# Reading the interface between a minibinder and TagF

The surface this binder covers runs across helices, strands and loops, mixing aromatic and proline-rich patches with charged side chains. It belongs to TagF, a type VI secretion system-associated protein from Sphingomonas. The 67-residue minibinder lies against it mainly through its first helix.

Target sequence: MVVPLPGNAVNMVQLFGKLPTHGDFLARGLSPAERDALDGWMSAGLSDVRGKLGAEFEDLYDRAPPWRFVTRAGALMNAGVMIPSIDSAGRRFPFYLAGLGLAPAQALDAAAQCEALLYRAFEEAWTVDRLAGEAGSIVPQPGETVHMEAVWWTAGGEDFPPVQLSGERPSGLFQTLLSARQEKA

Starting binder: MSKKLSKKVKEQLKFYKKYMKQNDKFVKLMVAAQRIFDKIANGEEVTEEDLKEYKEALEDYEKALKE

Every structure and binding outcome here is computed, not measured. Substitutions are always in the binder, and each trial starts from the best design so far.

## Trial 1

Does M30V make the binder stick better to the target?

Prediction: No, it makes binding worse. Valine still touches target W153 and Q164, but its short, branched side chain may suit this helical site less well than methionine. Binder N23 also switches its hydrogen bond from target W153 to E115.

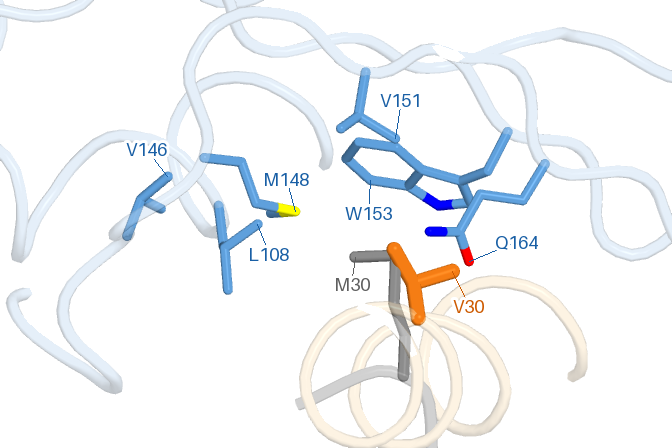
M30V near target W153 and Q164, with the old side chain gray, the new one orange and target residues blue. Throughout, dashed lines are the polar contacts of just the one model drawn; the discussion ignores those that don't recur across predictions.

## Trial 2

The variant with K17R and D24N binds about as well as the best design so far: true or false?

Prediction: False; it is expected to bind better, and both substitutions are kept. Arginine preserves the salt bridge to target E123, while asparagine replaces a salt bridge to target R68 with a hydrogen bond. Binder K18 loses its pairing with target E158. These contacts do not readily explain the gain, and neither substitution can be credited alone.

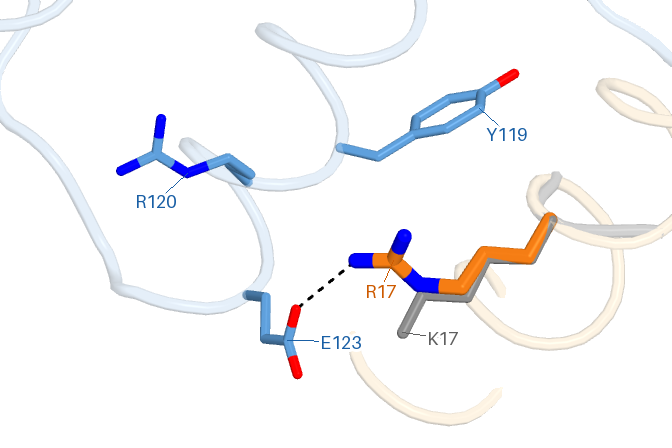
K17R beside target Y119, R120 and E123.

## Trial 3

True or false: would R17Q with Y19M boost affinity?

Prediction: False; modelled affinity goes down. Glutamine gives up the salt bridge to target E123. Methionine still meets target P66 and G157, but loses tyrosine's contacts with A64 and P65 and its hydrogen bond to the R63 backbone. Either substitution could be responsible.

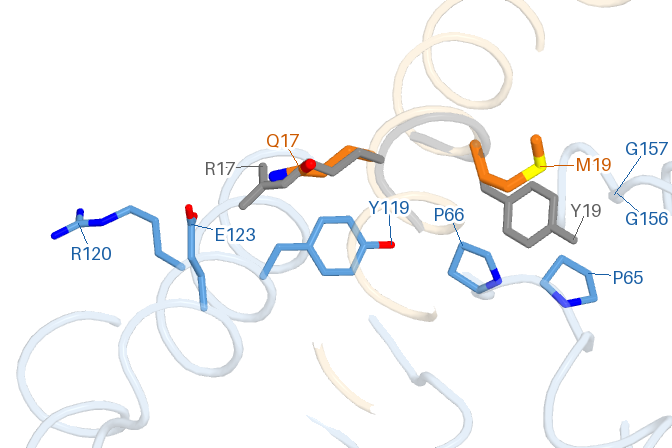
R17Q and Y19M with target P65, P66 and E123.

## Trial 4

F26K: good idea or bad idea for binding?

Prediction: Bad idea; computed binding drops sharply. Phenylalanine rests against target W153, A155 and P162, whereas lysine keeps only A155. This nonpolar patch seems to prefer a flat ring to a flexible, charged chain.

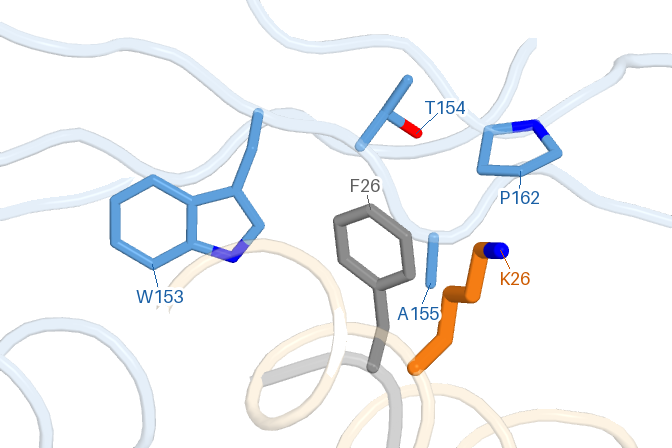
F26K near target W153, A155 and P162.

## Trial 5

Would you call N23M a gain or a loss for binding?

Prediction: Seemingly a gain, and it is carried forward. Asparagine touches target R68 and A155 and hydrogen-bonds to W153. Methionine gives up that bond but nestles against all these residues and reaches P66 and W67 too. The fuller packing probably outweighs the lost bond.

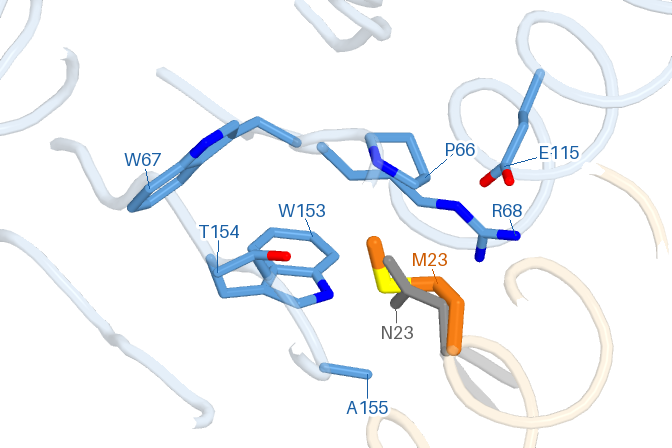
N23M among target P66, W67, R68 and W153.

## Trial 6

Do Y19E and M23I together make the binder stick better?

Prediction: No, they make binding much worse. The binder cannot be placed reliably, so its new contacts are unknown. Both original side chains lie against target P66, and introducing a charge and a branched residue plausibly disrupts that region.

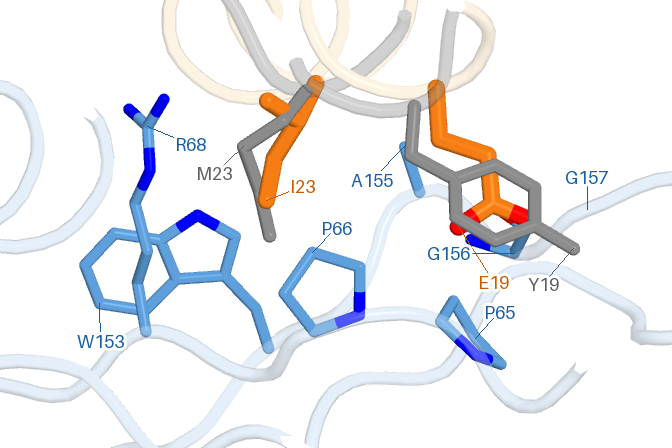
Y19E and M23I with target P65, P66, R68 and W153.

## Trial 7

F26R leaves binding about equal to that of the best design so far: true or false?

Prediction: False; the variant is expected to bind worse. Like lysine, arginine retains target A155 but loses W153 and P162. Its flat, charged tip appears to be a poor substitute for an aromatic ring.

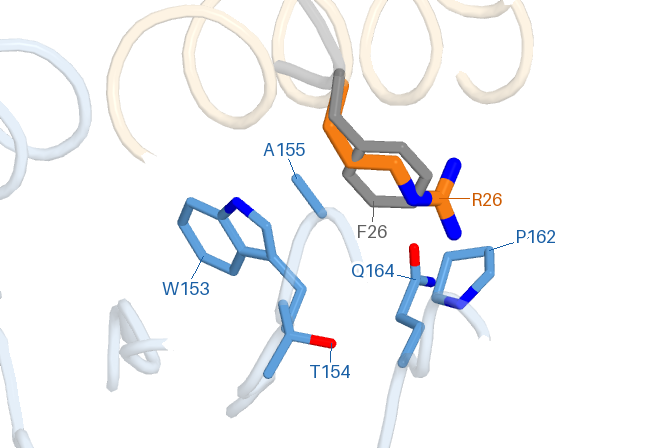
F26R near target W153, A155 and P162.

## Trial 8

True or false: would M23N with F26Y raise affinity?

Prediction: False; modelled affinity falls. Tyrosine keeps the ring's contacts and adds a hydrogen bond to target Q164. Asparagine regains its bond to target W153 but loses P66 and W67. Since M23N undoes trial 5, it is the likelier cause.

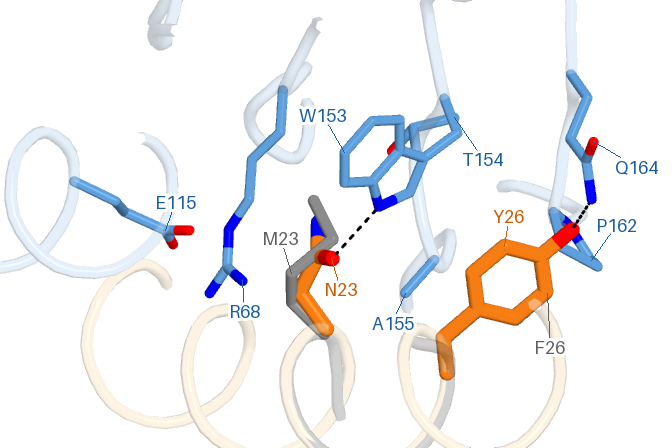
M23N and F26Y with target R68, W153 and Q164.

## Trial 9

F26K plus Q34Y: good idea or bad idea?

Prediction: Bad idea; computed binding drops steeply, and no dependable bound arrangement emerges. F26K is already costly alone. Replacing binder Q34 also puts its hydrogen bonds to the target backbone at T145 and H147 at risk, but its share of the loss is unknown.

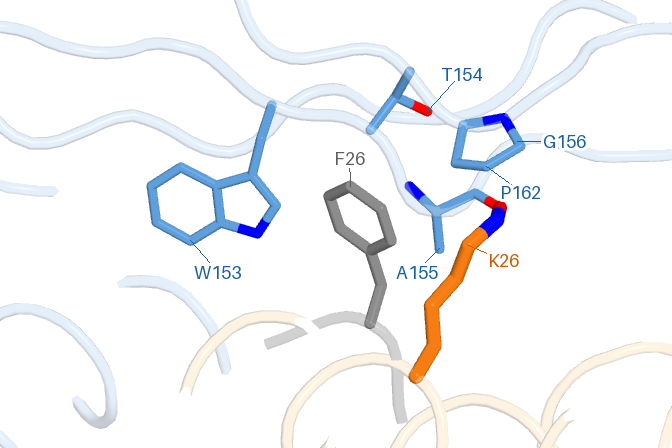
F26K beside target W153, G156 and P162.

## Trial 10

In your view, is Q12E a gain or a loss?

Prediction: Seemingly a large loss. Glutamine only grazes target D62 and P84, while glutamate presses a negative charge against D62, suggesting repulsion. Contacts also disappear between binder L13 and target F122, and between binder D38 and target H147.

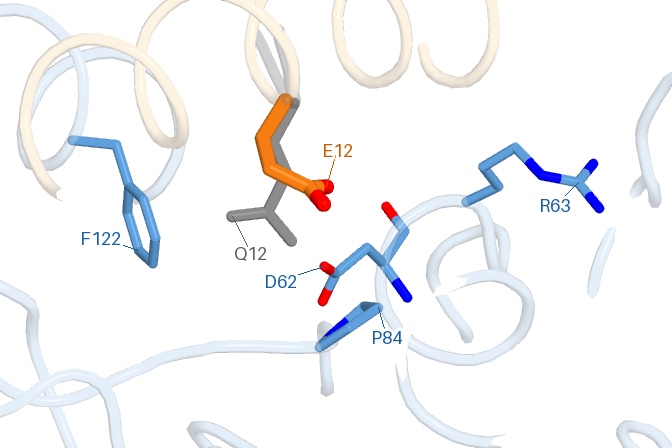
Q12E near target D62, R63 and P84.

## Trial 11

Does Y61I help the binder hold the target?

Prediction: No, it weakens binding. From the second helix, tyrosine hydrogen-bonds to the backbone of target A155, which isoleucine's side chain cannot do. Binder Y19 also loses its backbone bond to target R63 and its packing with P65 and P66, and new contacts elsewhere apparently fail to compensate.

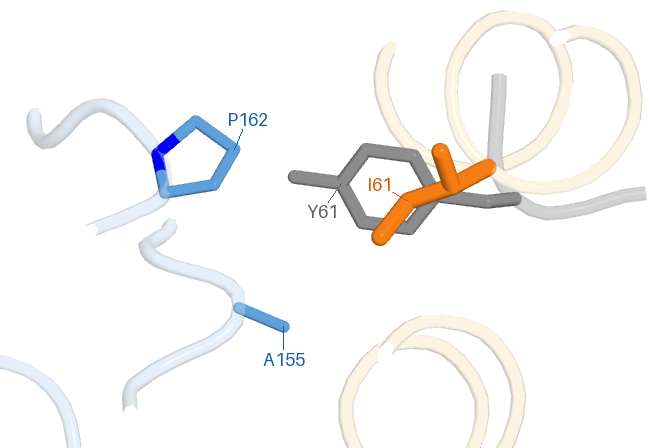
Y61I beside target A155 and P162.

## Trial 12

The variant with F15I and Q34N roughly matches the best design so far: true or false?

Prediction: True, they bind about equally, and the pair is not adopted. Position 15 lets go of target R63, and the shorter asparagine loses glutamine's contacts along target T145 to H147. Those interactions appear dispensable here.

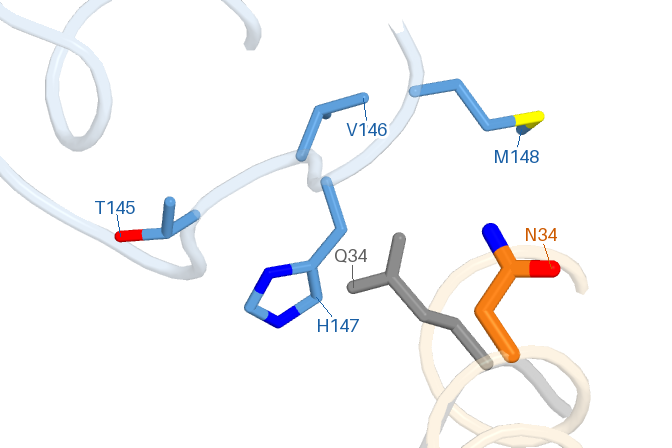
Q34N near target T145, V146, H147 and M148.

## Trial 13

True or false: would L13Q with F26Y boost affinity?

Prediction: False; modelled affinity stays level, and neither is kept. Glutamine retains target E123 but loses leucine's packing with Y119 and F122, while tyrosine again adds a hydrogen bond to target Q164. The effects may cancel, or both may be small.

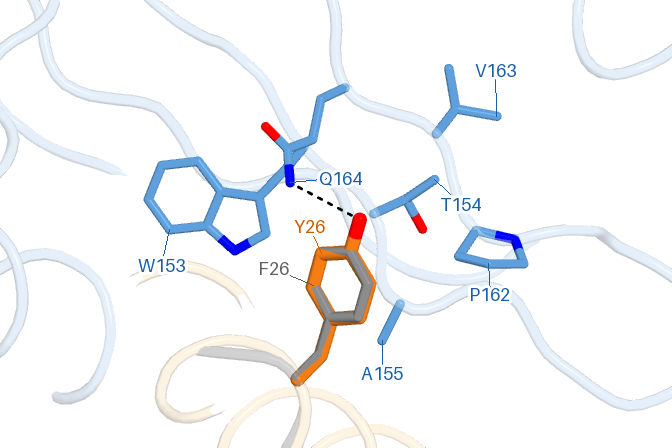
F26Y with target W153, P162 and Q164.

## Trial 14

Y61R: good or bad for binding?

Prediction: Bad; computed binding falls a long way. Arginine loses the hydrogen bond to target A155 and finds no lasting partner. Together with Y61I, this suggests that tyrosine's ring, its hydroxyl or both matter here.

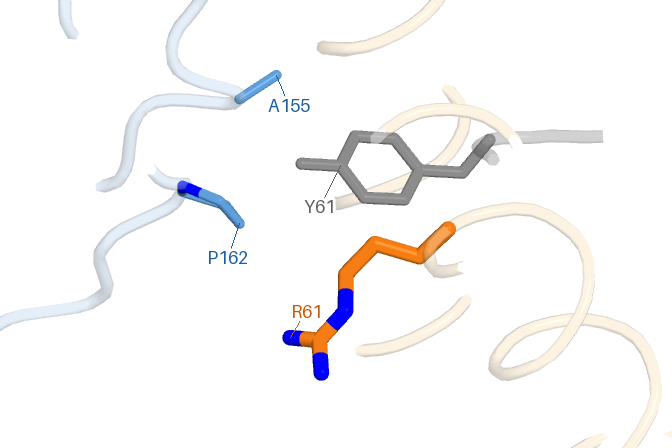
Y61R near target A155 and P162.

## Trial 15

Would you judge L5M with Y16M a gain or a loss?

Prediction: Seemingly neither, so the design stays unchanged. At position 5, methionine covers target I86 and S88 as leucine does. At position 16, it keeps target Y119 and F122 but loses I83 and P84, including a backbone hydrogen bond, with no evident net cost.

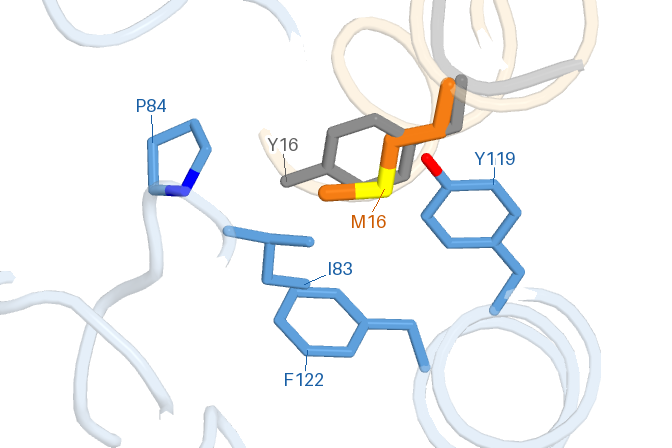
Y16M among target I83, P84, Y119 and F122.

## Trial 16

Does Y16W make the binder stick better?

Prediction: No, binding stays roughly where it is, and tyrosine remains. Tryptophan trades the hydrogen bond to target P84 for one to E115 and reaches P66 and L118. Every residue tried here touches target Y119 and F122, which may be what counts.

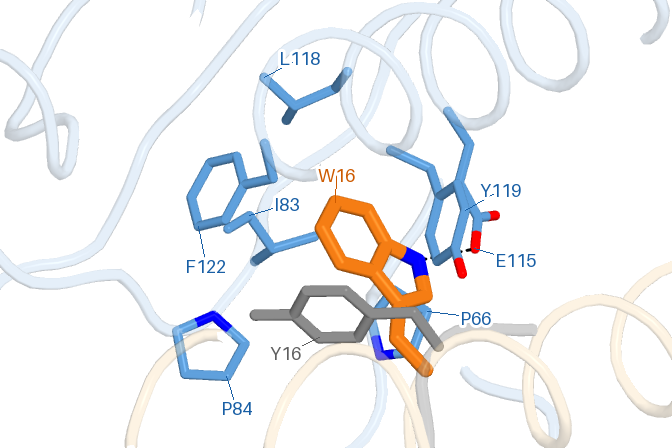
Y16W with target E115, L118, Y119 and F122.

## Trial 17

K8D with V31K leaves binding about the same: true or false?

Prediction: False; the variant is expected to bind far worse. Lysine 8 pairs with target D62 while sitting near the like-charged R92, and aspartate reverses both relationships. The new lysine 31 keeps target E144 and touches L108, which binder V27 no longer reaches. Repulsion from target D62 would echo trial 10, but neither substitution is tested alone.

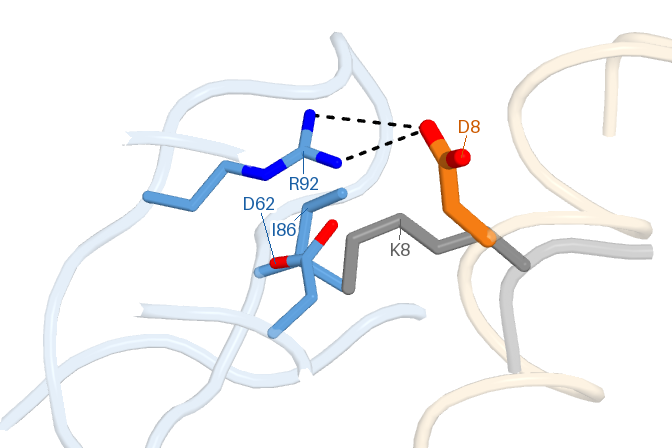
K8D near target D62, I86 and R92.

## Trial 18

True or false: would M23F increase affinity?

Prediction: False; modelled affinity drops greatly. Phenylalanine keeps methionine's partners and adds target T154, yet binder V27 loses target W153, and binder Q34 loses its packing with target V146 and its bond to H147. The rigid ring may push this stretch of helix out of place.

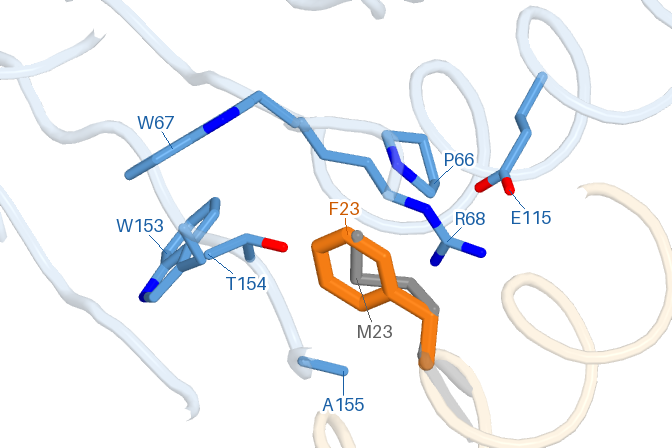
M23F among target P66, W67, R68 and W153.

## What this target wants

The best design overall comes from trial 5 and carries K17R, N23M and D24N. It is predicted to bind far better than the start, with a confidently modelled interface.

Final binder: MSKKLSKKVKEQLKFYRKYMKQMNKFVKLMVAAQRIFDKIANGEEVTEEDLKEYKEALEDYEKALKE

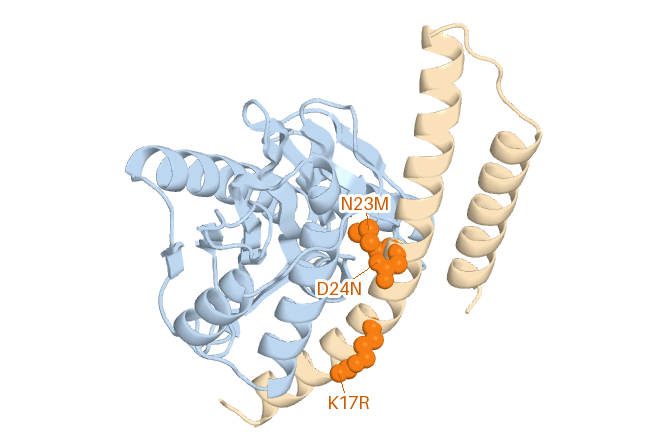
The final complex, with the target pale blue, the binder pale orange and the side chains from K17R, N23M and D24N as orange spheres.

The predictions favor a nonpolar center around target W153 and A155: flexible methionine at binder position 23, an aromatic ring at 26, and tyrosine at 61 reaching the target backbone. They also favor keeping binder Y19 against target P65 and P66, binder R17 by target E123, and binder N24 by target R68, although that evidence comes from paired substitutions. Binder position 16 accepts several large hydrophobic side chains, and positions 5, 13, 15 and 34 tolerate some change in the pairs tried.

The predictions argue against a positive charge at binder position 26, isoleucine or arginine at 61, phenylalanine at 23, valine at 30, and acidic side chains near target D62.